Engineer: What surface does this nanobody cover on its target, a bacterial DUF6794 domain-containing protein?

Target sequence: MTDMPAEPWPQTLEEAVESIMAELSQEDKITVRNTPREDLIRFHHGWGTGIRNSFGLWQGNQALLQACNSTFPDDASMVIIEAVWEQLQSS

Starting nanobody: QVQLQESGGGLVQPGGSLRLSCAASGLTFSSYDASWYRQAPGKERELVATTTSIGGRTQYADSVKGRFTISRDNAKNTVSLQMNSLKPEDTAVYYCNLANFRTVLEPDYWGQGTQVTVSS

Computed backbone of the complex, before any changes:
């Protein structure tokens, strides 16, 4: 059993997306929604760096890494970014 | 005009201590995760420590745990790194970084770096 810190981090992809969606402004959401899927890598720095740091991907949030089917924080943050993008397409 | 200015670097003997400070202006500092990175000659820049804006969490590279302590003072717009029990392998340029997962409209922000040299 992994001894994770008390739940300040999202531990599922759904929780991570909900946390991000609660924080993004309407201008942020429009920007992401209007970005072509193939261009999402542009967010790897800036927003992606913030996600990796704030969600404990470097500090052993193994549950979230596993939920993203990823072993590396860089890959997991891109999975999260794509999931946010997908949610914004259906609105 | 976002500006980050590191200070506190210098030459120190092994086993010594230094305290780095990073002063930020031109942004709402309390909204950002603040981090220290370092880069030694010939090596990739690496994350040393982070203090998050939400949750008050700190994170450290394994190589510095127990020796370094990151702290922030939102009233003074500063993040600091207390470095104890310094080793020659801690020699690097140390960079302050601010990042924010709550917006896609801003880049990371970086200071210009401060040199830390641990040598007899």

Analyst: A mostly helical patch that mixes hydrophobic and acidic side chains. With each chain numbered sequentially, the binder's CDR3 loop lies across the target stretches E23 to V32 and F43 to F55, while CDR2 and the framework reach target P8, W58 and Q59. All structures and binding effects here are computed and would need confirming by experiment.

Engineer: With the starting design as the baseline, is R57->N + T58->L in the binder worth it?

Analyst: Not for binding; little change is expected, so the baseline stays. In CDR2, R57 rests against target P8, while N57 has no lasting partner, suggesting that contact is dispensable here. Neither residue at 58 steadily touches the target.

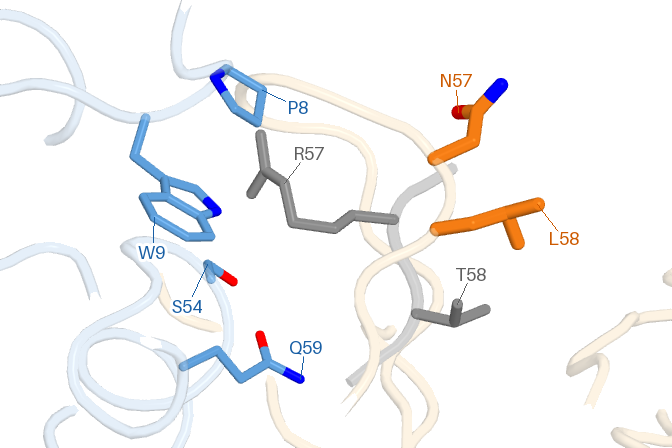
R57->N + T58->L near target P8, W9, S54 and Q59, with old side chains gray, new ones orange and target residues blue. Throughout, dashed lines are the polar contacts of just the one model drawn; a bond that most other predictions lack is treated as absent in the text.

Engineer: Does F101->L + L105->S make the binder stickier?

Analyst: No, it is predicted to be far less sticky. In CDR3, F101 nestles among target E23, G50, I51, S54 and F55, and binder L105 covers target E27, D28 and T31. The mutant has no reliable modelled placement, but shrinking both side chains plausibly sacrifices packing.

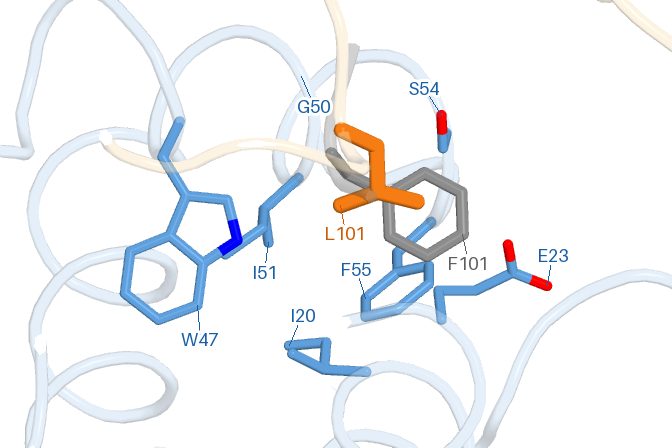
F101->L among target E23, W47, I51 and F55.

Engineer: True or false: F101->L + L105->D would outperform the baseline.

Analyst: False, it is predicted to underperform badly, and its position on the target is uncertain. Besides losing the ring, it may put a negative charge beside target E27 and D28, which would repel it.

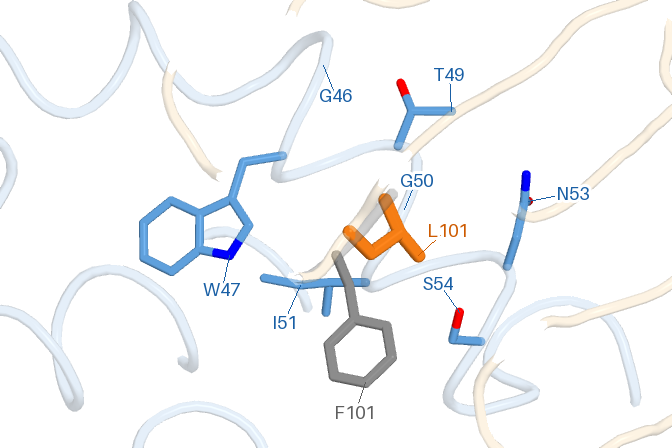
F101->L laid onto the baseline's pose, near target W47, G50 and I51.

Engineer: What about A99->F + F101->L? Worth it?

Analyst: Probably not; binding is predicted to fall sharply, with no trustworthy bound structure. The small A99 in CDR3 sits against target T49, where phenylalanine may not fit, and the ring at binder 101 is gone too.

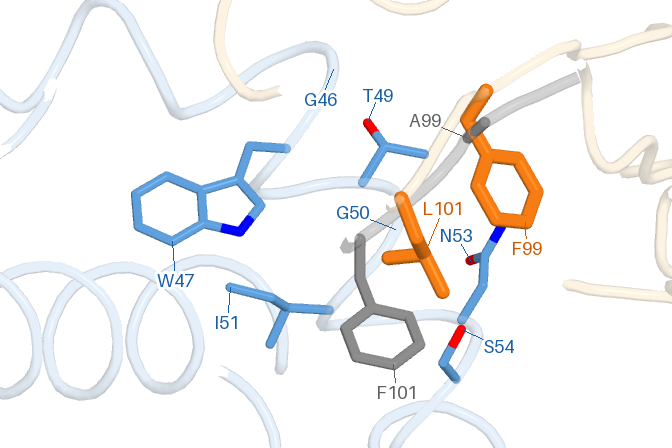
A99->F + F101->L beside target T49, G50 and I51.

Engineer: Does Q59->L + F101->H make it stickier?

Analyst: No, less sticky in the prediction. Binder Q59, in CDR2, leans on the target's own Q59, and histidine is smaller and more polar than the phenylalanine beside target I51 and F55. Either change could matter, and the new contacts are unresolved.

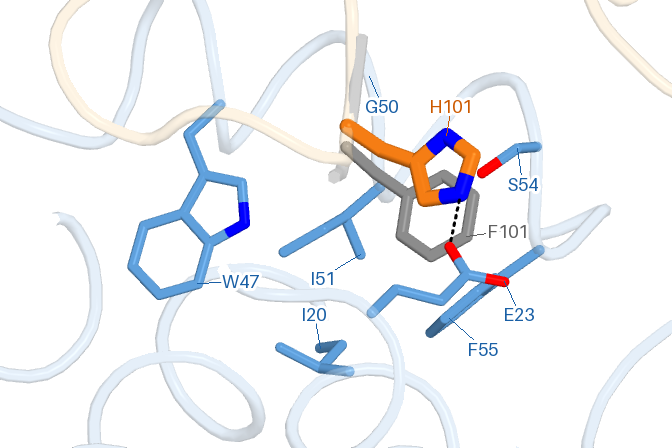
F101->H among target I20, E23, I51 and F55.

Engineer: True or false: A99->P + E106->L would beat the baseline.

Analyst: False, predicted binding is far weaker, with no dependable placement. Binder E106 only grazes target G46 and W47, whereas proline replaces the alanine against target T49 and could distort CDR3 by restricting its backbone.

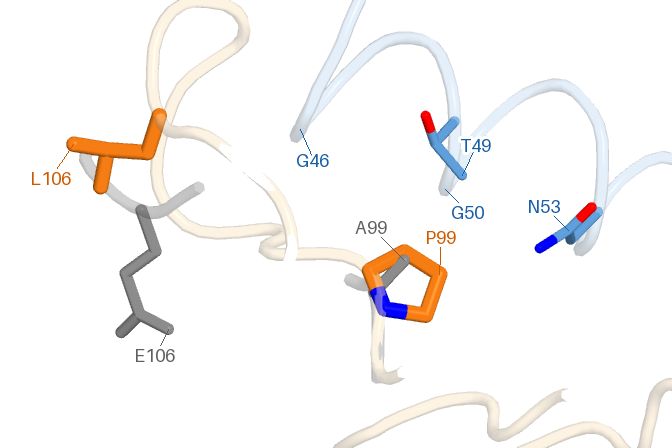
A99->P + E106->L laid onto the baseline's pose, near target G46, T49 and G50.

Engineer: Is A99->T + F101->H worth making?

Analyst: Probably not; a large drop in binding is predicted. The bound geometry is unclear, but branched threonine may crowd target T49, while histidine may suit the hydrophobic target I51 and F55 poorly.

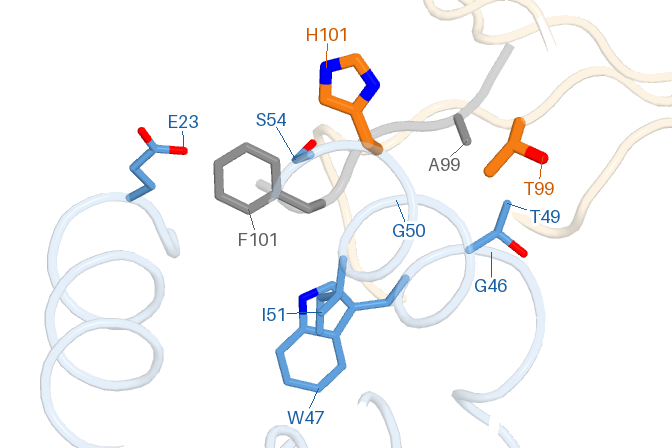
A99->T + F101->H near target W47, T49 and I51.

Engineer: Would F101->V + D108->H be stickier?

Analyst: No, it is expected to be much less sticky. In CDR3, D108 hydrogen-bonds to target T49 and the backbone of target G46. Histidine may break those bonds, and valine has less reach than phenylalanine, though no reliable structure shows either effect.

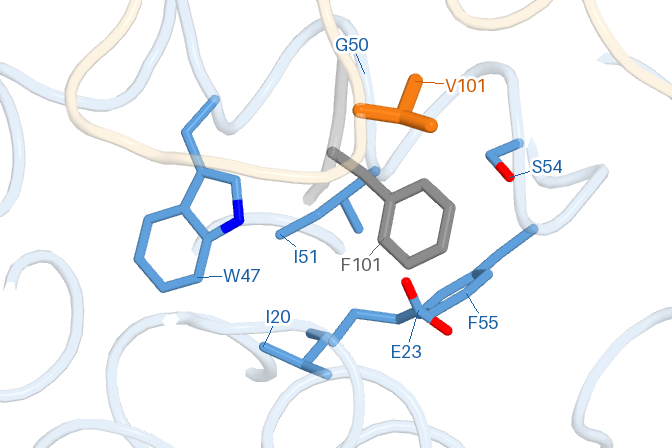
F101->V among target E23, G50, I51 and F55.

Engineer: True or false: F101->L + V104->P would bind better.

Analyst: False, it is predicted to bind far worse and cannot be placed with confidence. Binder V104 fits against target D28, T31, V32, F43 and W47, and its backbone hydrogen-bonds to that aspartate. Proline lacks the amide hydrogen, which probably compounds the loss of the ring.

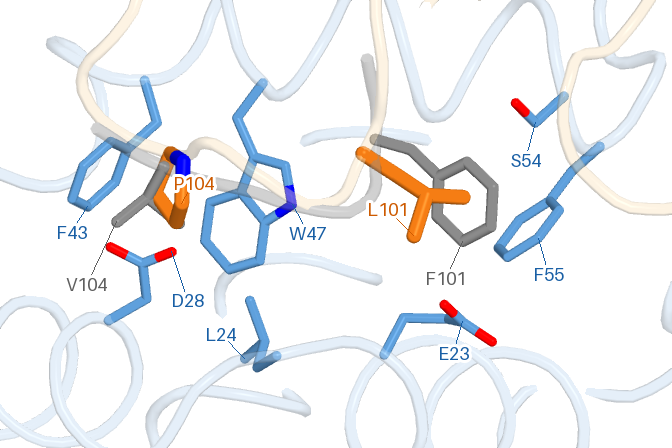
F101->L + V104->P near target D28, F43, W47 and F55.

Engineer: Is T50->Y + T103->S worth it?

Analyst: Probably, yes. A gain in binding is predicted, and this becomes the baseline. In CDR2, T50 hardly reaches target N53, but Y50 lies against target N53 and S54 and hydrogen-bonds to the latter. Binder Y37 also meets target N53. The added packing may outweigh the hydrogen bonds lost from binder 103 and 104 to target D28, and from binder D33 to target S54, though neither substitution appears alone.

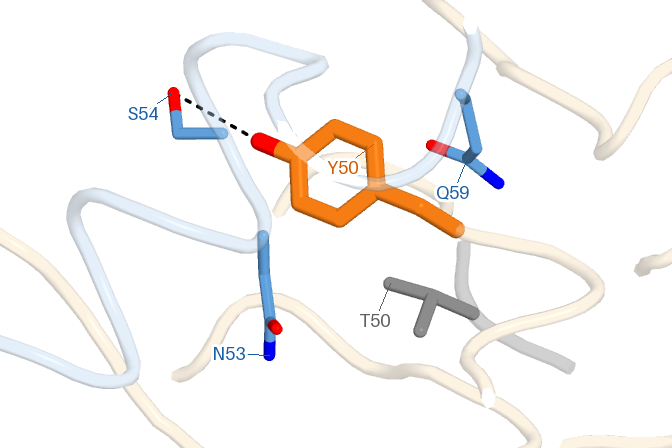
T50->Y beside target N53, S54 and Q59.

Engineer: Does A99->Q + F101->Y make that baseline stickier?

Analyst: No, far less sticky by prediction, with no clear bound arrangement. Glutamine may be too long beside target T49, or tyrosine's hydroxyl may fit poorly where phenylalanine sits. This pair cannot separate the two.

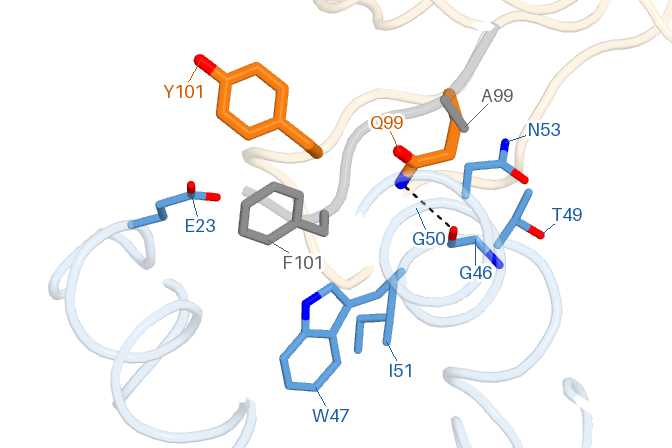
A99->Q + F101->Y near target E23, T49 and I51.

Engineer: True or false: S35->Y + R102->Y would outperform the baseline.

Analyst: False, it is predicted to fall far short. In CDR1, S35 hydrogen-bonds to target N53, while binder R102 rests on target E23. The new contacts are uncertain, but tyrosine could crowd the first site and removes a positive charge beside an acid at the second.

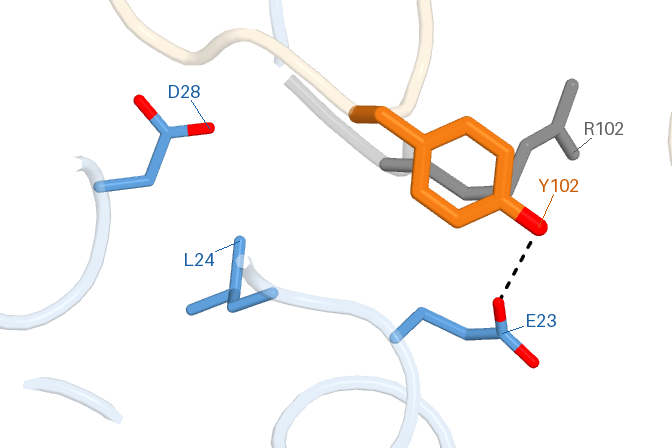
R102->Y beside target E23, L24 and D28.

Engineer: How about F101->Y + E106->L? Worth it?

Analyst: Probably, yes. Predicted binding improves, and both carry forward. Y101 keeps phenylalanine's contacts with target I20, E23, G50, I51, S54 and F55, and its backbone bond to target W47. Binder 106 still only brushes target G46 and W47, so the contacts don't explain the gain. Since both substitutions are tolerated here, suspicion for their earlier losses falls on A99->P and A99->Q.

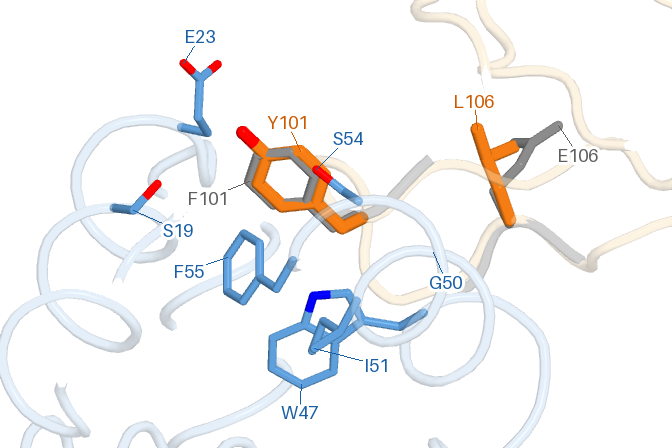
F101->Y + E106->L near target S19, E23, W47 and F55.

Engineer: Does N100->S + D108->E make it stickier?

Analyst: Yes, stickier as modelled, and both join the baseline. Binder 100 only skims the target either way. E108 keeps the bonds to target G46 and T49 and adds packing and a hydrogen bond with target H45, plausibly through its longer reach. Binder S103 also gains a bond to target D28, so the credit is hard to assign.

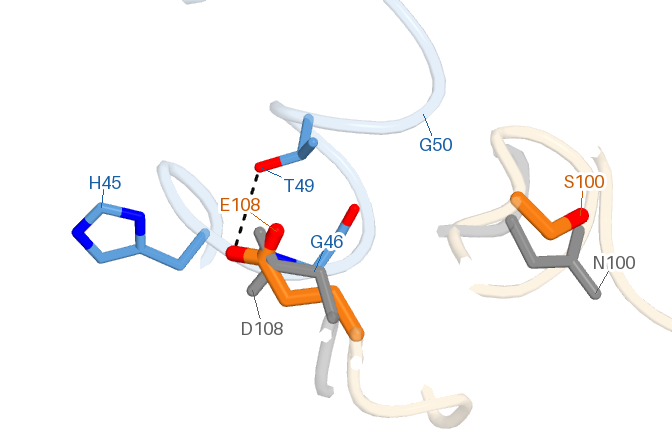
N100->S + D108->E beside target H45, G46, T49 and G50.

Engineer: True or false: Y101->N + L106->I would beat the baseline.

Analyst: False, it is expected to underperform. N101 keeps the backbone bond to target W47 and hydrogen-bonds to target S54, but no longer touches target I20, E23 or F55. Binder Y50 and R57 lose their own bonds to that serine. I106 stays peripheral, so the missing ring is the likelier cause.

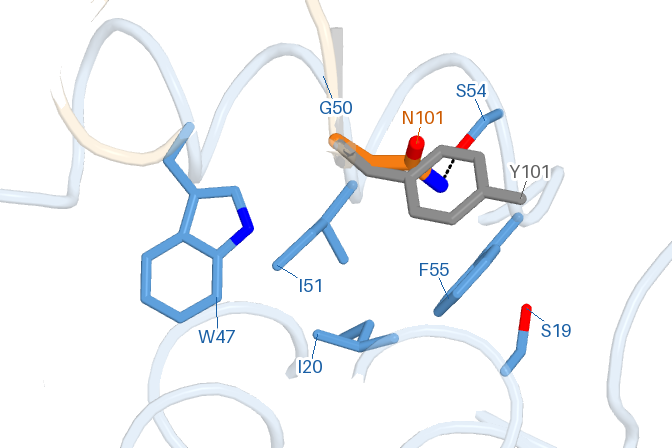
Y101->N among target I20, I51, S54 and F55.

Engineer: Is S35->V + Y101->S worth it?

Analyst: Probably not; binding is predicted to fall. V35 touches target N53 but has no hydroxyl to bond with it. S101 bonds to target S54 yet falls short of target I20, E23 and F55, again suggesting that a polar contact cannot replace the ring's packing.

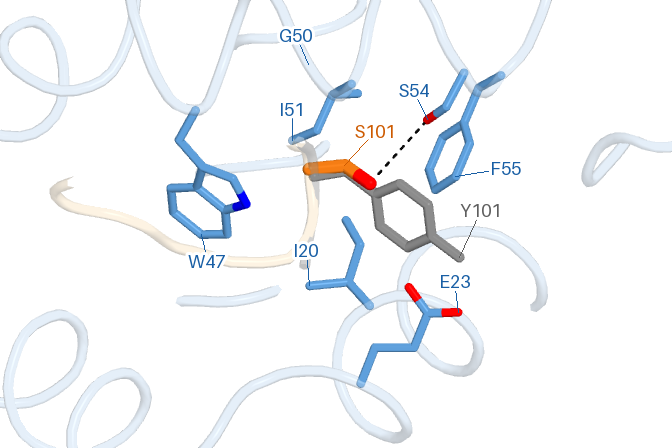
Y101->S among target I20, E23, S54 and F55.

Engineer: Does S100->R + Y101->R make it stickier?

Analyst: No, it is predicted to be far less sticky. R100, like serine, scarcely meets the target. R101 forms a salt bridge with target E23 but leaves target I20, and other binder residues lose hydrogen bonds to target S54 and D28. The salt bridge may not repay the cost of placing a charge in a partly hydrophobic site.

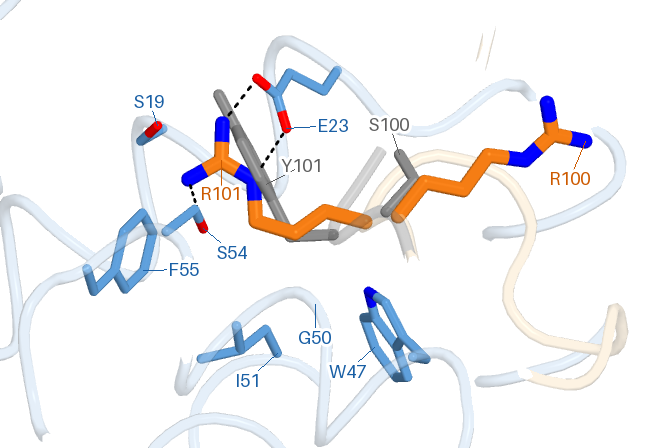
S100->R + Y101->R near target E23, W47, S54 and F55.

Engineer: Which design comes out best?

Analyst: The one with T50->Y + N100->S + F101->Y + T103->S + E106->L + D108->E. It is predicted to bind far better than the start, with a confidently modelled interface.

Its sequence: QVQLQESGGGLVQPGGSLRLSCAASGLTFSSYDASWYRQAPGKERELVAYTTSIGGRTQYADSVKGRFTISRDNAKNTVSLQMNSLKPEDTAVYYCNLASYRSVLLPEYWGQGTQVTVSS

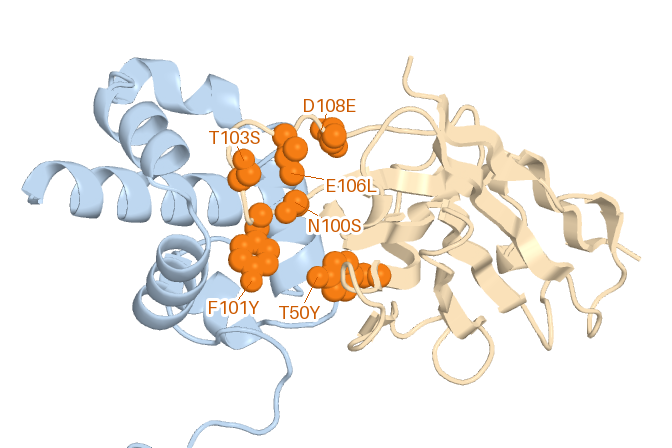
The whole final complex, with the target pale blue, the binder pale orange and side chains that differ from the start as orange spheres.

Engineer: So what does this target want from a binder?

Analyst: The predictions favor an interface led by CDR3. That means tyrosine or phenylalanine at binder 101 against target I20, I51 and F55, hydrophobic V104 and L105 around target T31, and a small alanine at 99 against target T49. Around that core, they favor binder E108 reaching target H45, and binder Y50, S35 and Y37 offering hydrogen bonds at target N53 and S54.

They disfavor aliphatic, small polar or charged residues and histidine at binder 101, larger residues or proline at 99, proline at 104, serine or aspartate at 105, and tyrosines at 35 and 102 together. Every mutant carries two substitutions, so each single-position preference remains an inference.